The surface this binder covers on toxin ICK-18, from Trittame loki, is a set of short strands bearing aromatic and charged side chains, flanked by a small helix and the loop that ends the chain. The binder is a helical miniprotein of 94 residues.

Target sequence: FGENEGSTIDHDQNNCKGPGSRCSNKNECCKPKDMETYTYYCGSRWDSSSGDFVRKCVICNRESSMC

Starting binder: SRELERLKREVEEEIEKYKRLFKASKDPIEKMYLNSLISDADYLLDAANSLEDAKEFKSDLRRKMRRVKNPPAFARRAYNRIMSLAEKIIRALQ

Backbone model:
């Protein structure tokens, strides 16, 4: 629990998947602690080892151009 | 609703289109935009289940579009398409 990162996620959540974990929808994913600055979703990321897109939990700064 | 489910399928179709274009592209700038578009559409699909989330998505996308200077024509068309889908989803949720 919690000791593997000093992250932006809200550690009061239980049974949620951290950023980078495979997912089917955002409800599986841990929410960021600061929902005003960050958003989250289950997004597709290119996975070079498989040569395809893999859906993963994403936390993204709302001000990022690549969010 | 039946209209909402139709709109979500349209978003899924856009995602699959952008993924095919990404895999076929040899242009790193084009691939960068396609990657961004896939992320935008995934976010919209996740946001499509509540009015609050869909409105938040639209606000976030509008801000992003203002920050992106002189996108190539295909990306501009895709941003406009995703915004149009977001607006329709919001109407369907009201």
């Amino acid at each position: 629990f919690g000791e593997n990162e000093g992250s932006t996620i809200d550690h009061d959540q239980n049974n949620c998947k951290g950023p980078g974990s495979r997912c089917s929808n955002k409800n599986e994913c841990c929410k960021p602690k600061d929902m005003e600055t960050y958003t989250y979703y289950c997004g597709s990321r290119w996975d070079s080892s498989s040569g395809d897109f893999v859906r993963k939990c994403v936390i993204c700064n709302r001000e990022s151009s690549m969010c | 609703s039946r209209e909402l489910e139709r709109l979500k399928r349209e978003v899924e179709e856009e995602i699959e289109k952008y993924k095919r274009l990404f895999k076929a592209s040899k242009d790193p700038i084009e691939k960068m935009y396609l990657n961004s578009l896939i992320s935008d559409a995934d976010y919209l699909l996740d946001a499509a289940n509540s009015l609050e989330d869909a409105k938040e998505f639209k606000s976030d996308l509008r801000r992003k579009m203002r920050r992106v200077k002189n996108p190539p024509a295909f990306a501009r068309r895709a941003y406009n398409r995703i915004m149009s889908l977001a607006e329709k989803i919001i109407r369907a949720l009201q």

All structures and binding outcomes here come from computation, not measurement. Every substitution is in the binder, and each design is built on and compared with the current lead, initially the starting binder.

Problem. Binder Arg67, in helix 3, forms a salt bridge with target Glu63 and hydrogen-bonds to the backbone from Arg62 to Ser64. Does Arg67Lys compromise recognition of the target?

Solution. No, predicted recognition is unaffected, and the lead stands. Lysine keeps the bridge and the backbone bond to target Glu63, suggesting that the other bonds are dispensable.

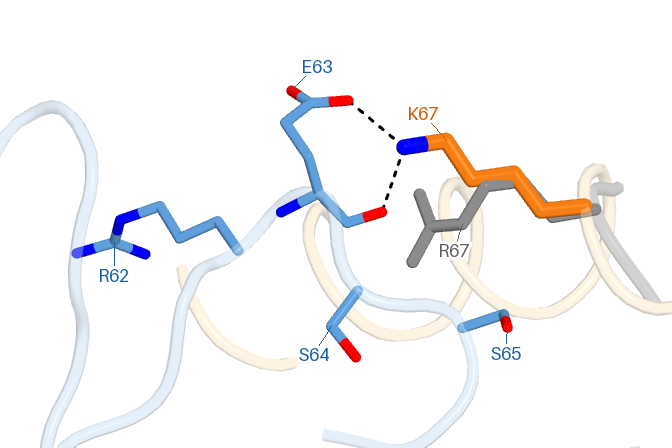
Arg67Lys, with the old side chain gray, the new one orange, and target Arg62 to Ser65 blue. Dashes in these pictures mark polar contacts in a single prediction; only those that persist from model to model count as bonds in the text.

Problem. In helix 2, binder Ser39 touches target Tyr41 and Arg45, while binder Asp42 hydrogen-bonds to target Ser44. Binder Leu93 has no steady contact. Does the Ser39Asn, Asp42Thr, Arg67Lys, Leu93Asn variant hold on more tightly?

Solution. Seemingly not; its modelled grip stays similar, and nothing is kept. The new Asn39 still bonds to target Arg45, and the threonine trades hydrogen bonds for packing, perhaps an even exchange.

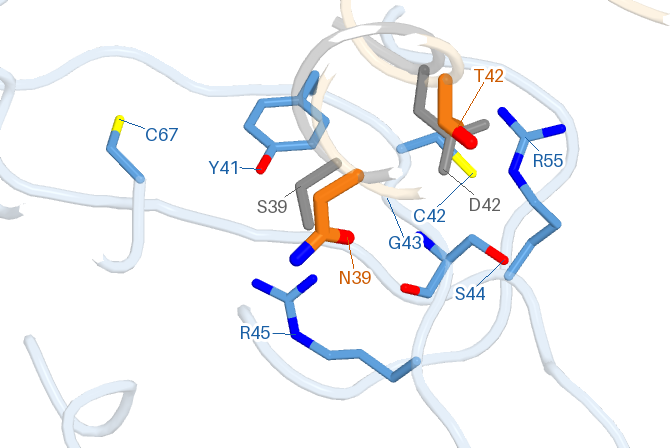
Asp42Thr and Ser39Asn beside target Tyr41, Ser44, Arg45 and Arg55.

Problem. Binder Asn35 grazes target Phe53, and binder Ile38 rests against it. Characterise the effect of Asn35Val, Ile38Phe, Ser39Ile and Asp42Asn on binding.

Solution. Unfavourable: predicted binding suffers. The new Val35 and Ile39 reach target Met66, but hydrogen bonds to target Ser44 and Arg45 vanish, and binder Phe22 leaves its aromatic partners. The added hydrophobic contact apparently fails to compensate.

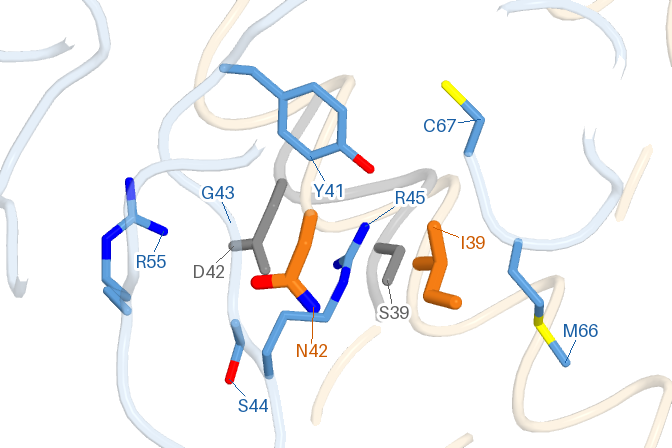
Asp42Asn and Ser39Ile near target Ser44, Arg45 and Met66.

Problem. Binder Phe22, in helix 1, lies against target Trp46 and Phe53, sharing the latter with binder Ile38. Do Phe22Tyr and Ile38Val compromise recognition?

Solution. Yes, predicted recognition is severely compromised. Both new residues keep their partners, although binder Lys23 slips off the two rings. The contacts do not readily explain so large a loss.

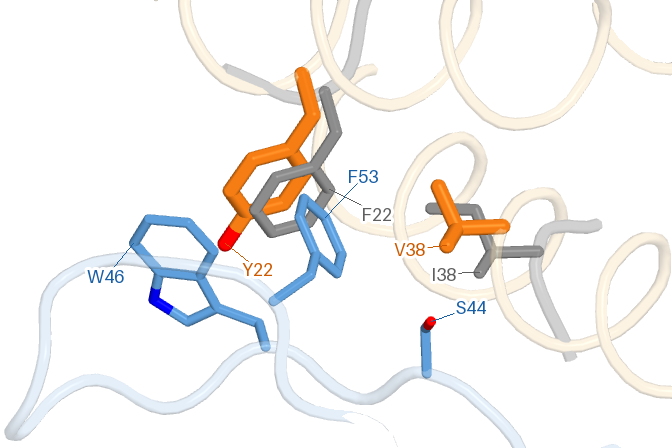
Phe22Tyr and Ile38Val with target Ser44, Trp46 and Phe53.

Problem. Binder Lys19 bonds to target Ser44 and leans on Phe53; binder Asp60 pairs with target Arg62. Does the Lys19Ile, Asp60Ser variant hold on more tightly?

Solution. Seemingly not; its computed grip loosens greatly. Isoleucine still meets target Phe53, but serine has no steady partner, and binder Phe22 and Lys23 lose target Trp46. Weakening two separate patches may be the cause, though neither substitution can be singled out.

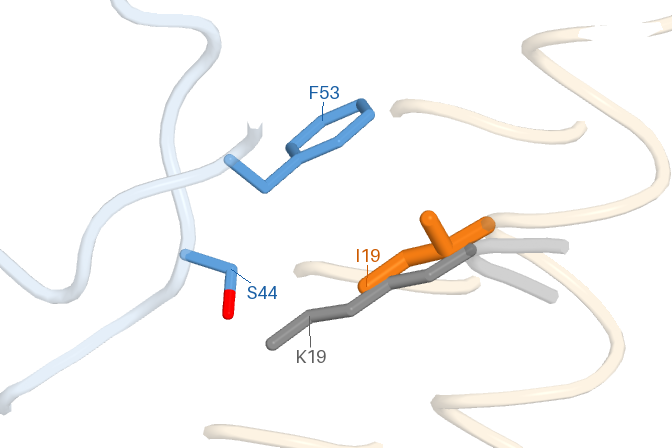
Lys19Ile beside target Ser44 and Phe53.

Problem. Binder Asp46 touches target Lys26 and Tyr41, bonds to the Cys42 backbone and pairs with Arg55. Binder Ser39 bonds to target Arg45. Characterise the effect of Ser39Phe and Asp46Tyr.

Solution. Neutral: predicted binding is unaltered, and the lead stays. Phenylalanine spreads across target Tyr41, Gly43, Arg45, Val58 and Cys67, while tyrosine retains only target Lys26. New packing may offset the lost polar contacts.

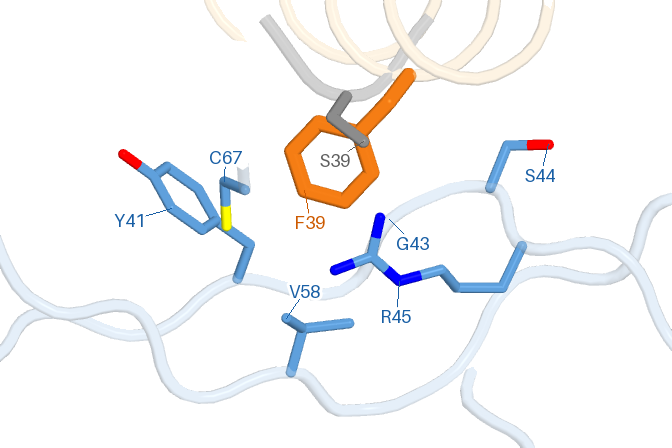
Ser39Phe among target Tyr41, Arg45, Val58 and Cys67.

Problem. Binder Tyr43 hydrogen-bonds to target Thr39 and rests on Tyr41; binder Asn49, in a loop, has no steady contact. Do Asp42Ser, Tyr43Arg, Asn49Asp and Arg67Lys compromise recognition?

Solution. No, modelled recognition is unaffected, and none is adopted. Serine keeps a bond to the target Ser44 backbone, and arginine covers the same residues as tyrosine, which probably suffices despite the like charge of target Arg62 nearby.

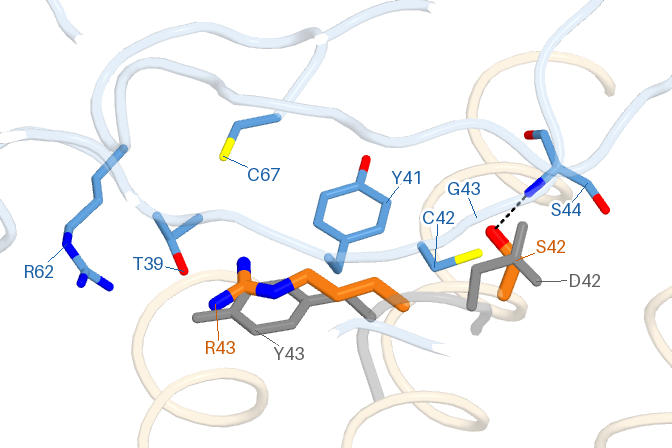
Asp42Ser and Tyr43Arg with target Thr39, Tyr41, Ser44 and Arg62.

Problem. Binder Asp42 sits over target Tyr41 and Gly43 while bonding to Ser44. Binder Val68, in a loop, has no lasting contact. Does the Asp42Thr, Val68Leu variant hold on more tightly?

Solution. Seemingly yes, by a slight predicted margin, and it becomes the current lead. Threonine fits against target Gly43, Ser44 and Arg55, while leucine finds no steady partner. A compact, uncharged residue may suit this strand, but the two effects are not separated.

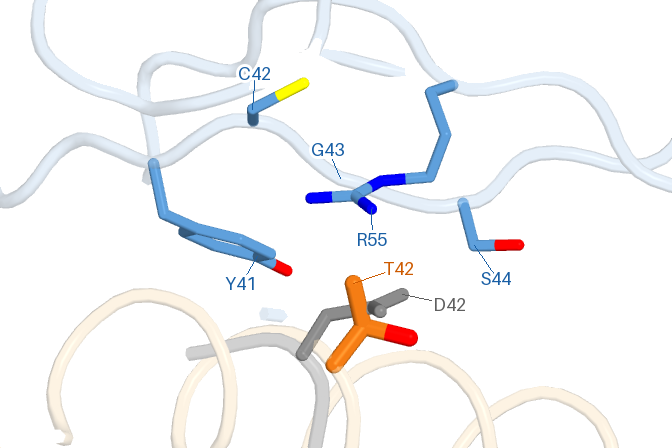
Asp42Thr against target Gly43, Ser44 and Arg55.

Problem. Binder Lys19 now touches only target Phe53, and binder Asp46 bonds to the backbone of target Lys26 and Cys42. Characterise the effect of Lys19Asp and Asp46Tyr.

Solution. Unfavourable: predicted binding suffers badly, and the binder cannot be placed reliably enough to read contacts. Tyrosine was tolerated earlier alongside Ser39Phe, so suspicion leans toward the new aspartate, though the different background leaves this open.

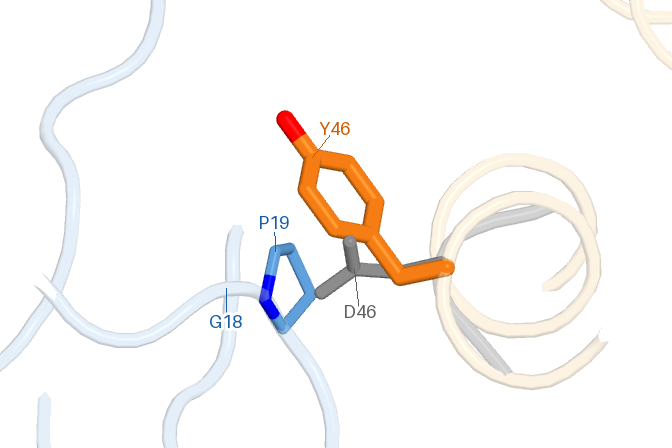
Asp46Tyr, with the current lead laid onto the variant's pose, near target Gly18 and Pro19.

Problem. Binder Ser39 bonds to target Tyr41 and Arg45, binder Tyr43 to target Thr39, and binder Asp60 to target Arg62. Binder Phe57 lacks a steady contact. Do Ser39Asn, Tyr43Ala, Phe57Met and Asp60Met compromise recognition?

Solution. No, computed recognition is unaffected, and the lead remains. Asparagine reaches the target Ser44 backbone and binder Met60 meets target Cys67, possibly balancing the links lost at positions 43 and 60.

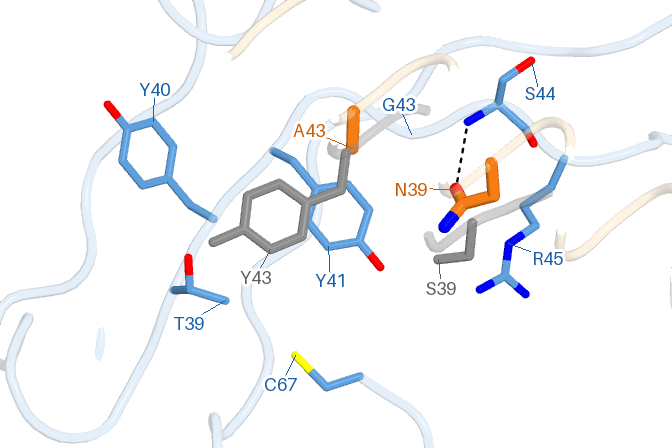
Ser39Asn and Tyr43Ala near target Thr39, Tyr41, Ser44 and Arg45.

Problem. Binder Asp53, Glu56 and Arg67 form salt bridges with target Lys26, Arg62 and Glu63, respectively. Does the Tyr43Arg, Asp53Tyr, Glu56Tyr, Arg67His variant hold on more tightly?

Solution. Seemingly not; its predicted grip loosens. Binder Tyr53 has no steady partner, while Tyr56 and His67 offer hydrogen bonds in place of bridges. Removing several complementary charges at once is a plausible cause.

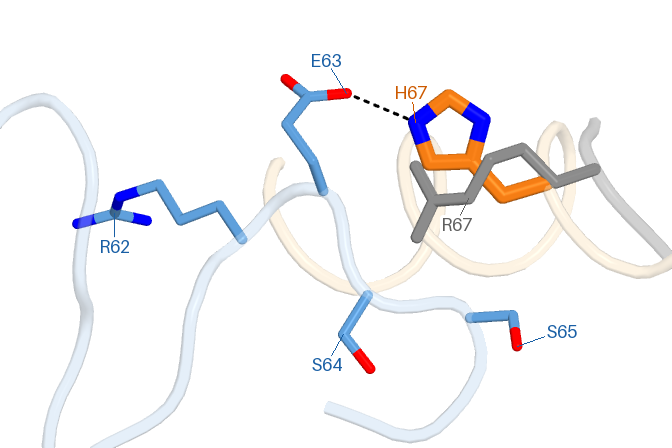
Arg67His beside target Arg62 to Ser65.

Problem. Binder Lys31 has no steady contact, binder Asn35 and Ile38 adjoin target Phe53, and binder Ser39 bonds to target Tyr41 and Arg45. Characterise the effect of Lys31Arg, Asn35Ala, Ile38Val and Ser39Asn.

Solution. Favourable: predicted binding improves, and all four enter the current lead. Arginine brushes target Trp46, alanine and valine stay by target Phe53, and asparagine keeps serine's bonds while adding one to the target Ser44 backbone. That may help, but earlier designs with this asparagine were neutral, so credit belongs to the group.

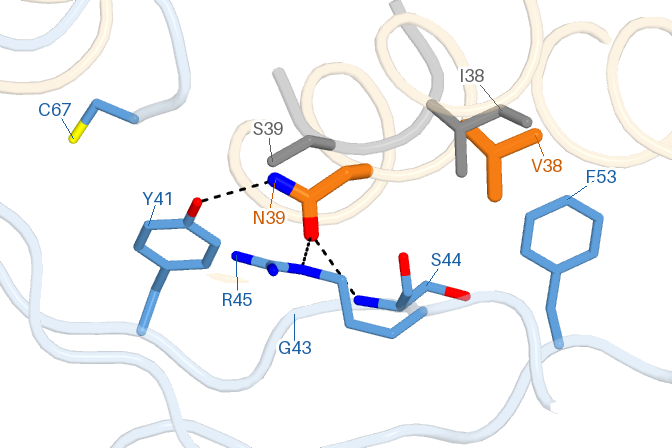
Ser39Asn and Ile38Val with target Tyr41, Ser44, Arg45 and Phe53.

Problem. Binder Phe22 still lies against target Trp46 and Phe53. Does Phe22Tyr alone compromise recognition?

Solution. No, predicted recognition is unaffected, and phenylalanine stays. Tyrosine meets both rings. Since binder Val38 is present here too, the pair's earlier failure seems to depend on the surrounding sequence.

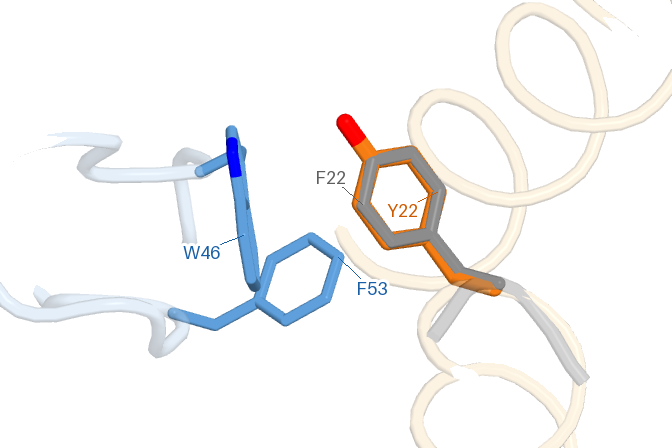
Phe22Tyr against target Trp46 and Phe53.

Problem. Binder Arg2 and Ser50 lack steady contacts; binder Tyr43 and Arg67 engage target Thr39 and Glu63, respectively. Does the Arg2Lys, Tyr43Arg, Ser50Asp, Arg67Lys variant hold on more tightly?

Solution. Seemingly not; its modelled grip stays similar, and the lead is unchanged. Binder Arg43 rests on target Tyr41, and binder Lys67 preserves the salt bridge, so both probably stand in adequately.

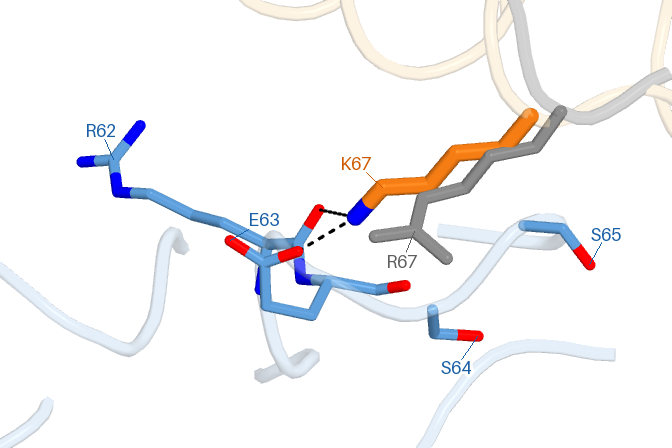
Arg67Lys alongside target Arg62 to Ser65.

Problem. Binder Tyr43 touches target Thr39 and Tyr41, whereas binder Glu87, in helix 4, has no steady partner. Characterise the effect of Tyr43Arg and Glu87Lys.

Solution. Neutral: computed binding is unaltered, and neither is kept. Arginine loses the bond to target Thr39 but stays against Tyr41, again suggesting that this bond matters little.

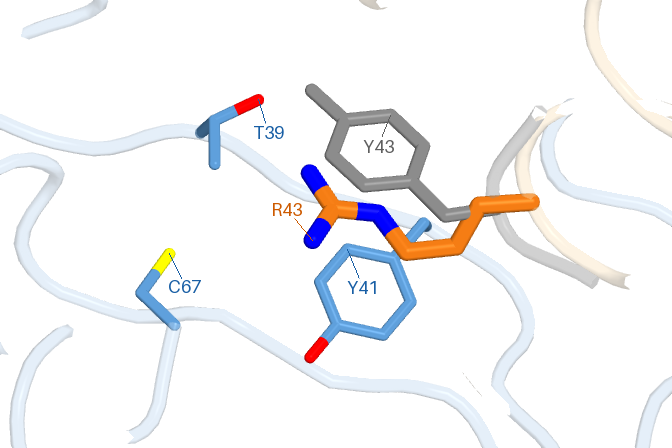
Tyr43Arg near target Thr39, Tyr41 and Cys67.

Problem. Binder Arg67 holds target Glu63 through packing, a backbone hydrogen bond and a salt bridge. Does Arg67Ser compromise recognition?

Solution. No, predicted recognition is unaffected, and arginine stays. Serine gives up all of these and merely skims target Ser65. Salt bridges often barely repay the cost of displacing water, which may apply here.

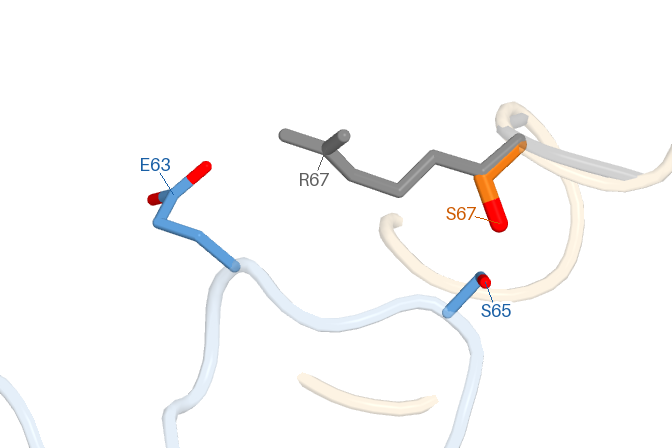
Arg67Ser with target Glu63 and Ser65.

Problem. Binder Lys64, in helix 3, only brushes target Ser65 and Cys67. Does the Lys64Ala variant hold on more tightly?

Solution. Seemingly yes; the predicted gain is slight, and this becomes the current lead. Alanine settles against target Ser65, and binder Met32, Tyr33 and Ser36 gather around target Met66. Removing a long, charged side chain probably lets the target's terminal loop nestle closer.

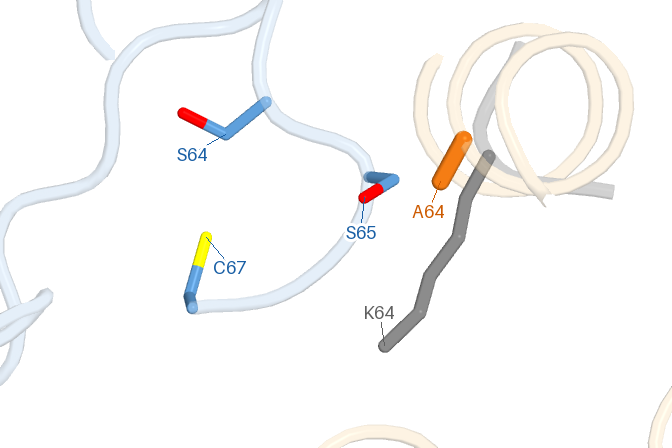
Lys64Ala beside target Ser64, Ser65 and Cys67.

Problem. Binder Met32, in helix 2, and Leu68, in a loop, both now press on target Met66. Characterise the effect of Met32Ser and Leu68Asn.

Solution. Unfavourable: predicted binding suffers. Serine scarcely reaches target Met66, and both the asparagine and binder Tyr33 lose it. The methionine likely prefers nonpolar surroundings, though either substitution could bear the cost.

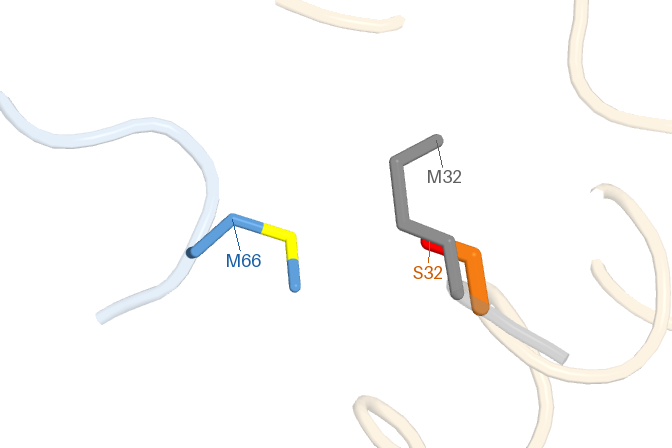
Met32Ser next to target Met66.

Problem. Binder Asn39 hydrogen-bonds to target Tyr41 and the Ser44 backbone. Does Asn39Tyr compromise recognition?

Solution. Yes, modelled recognition is compromised. Tyrosine touches target Phe1, Ser44, Arg45 and Phe53 but makes neither bond, and binder Met32 and Tyr33 release target Met66. These losses may matter more than size itself, since phenylalanine was tolerated here in another background.

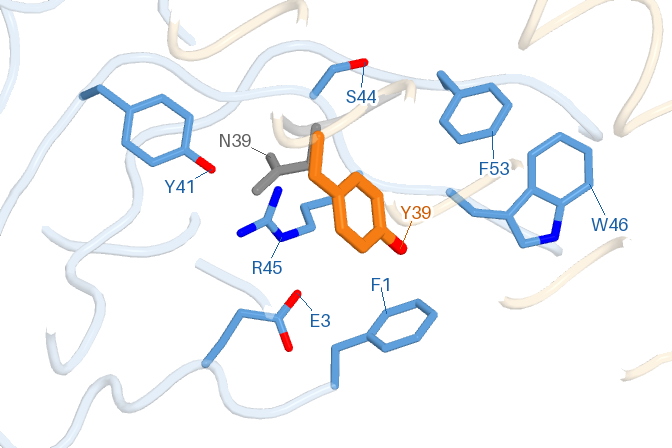
Asn39Tyr among target Phe1, Tyr41, Ser44, Arg45 and Phe53.

The best design overall carries Lys31Arg, Asn35Ala, Ile38Val, Ser39Asn, Asp42Thr, Lys64Ala and Val68Leu. It is predicted to bind far better than the starting binder, with a confidently modelled interface.

Final sequence: SRELERLKREVEEEIEKYKRLFKASKDPIERMYLASLVNDATYLLDAANSLEDAKEFKSDLRRAMRRLKNPPAFARRAYNRIMSLAEKIIRALQ

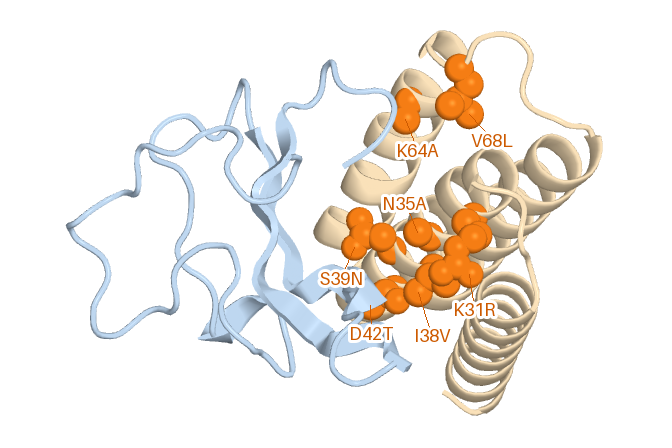
The final complex, with the target pale blue, the binder pale orange, and side chains that differ from the start as orange spheres.

What, then, does this target want? The predictions favour cover for two hydrophobic patches. Target Trp46 and Phe53 take an aromatic ring at binder position 22, a nonpolar residue at 38, and the long lysine side chains at 19 and 23. Target Met66 takes binder Met32, Tyr33 and Leu68, apparently helped by a small residue at 64. Along the strands, the favoured binder offers a hydrogen-bonding asparagine at 39, a compact threonine at 42 and an aspartate at 46, while its acidic residues at 53, 56 and 60 face target Lys26 and Arg62.

Binder positions 43 and 67 tolerate quite different side chains. The predictions argue against tyrosine at 39, polar residues at both 32 and 68, and stripping several salt bridges together. They also urge caution with binder Lys19, since both designs that replace it fare far worse, although each carries a second substitution.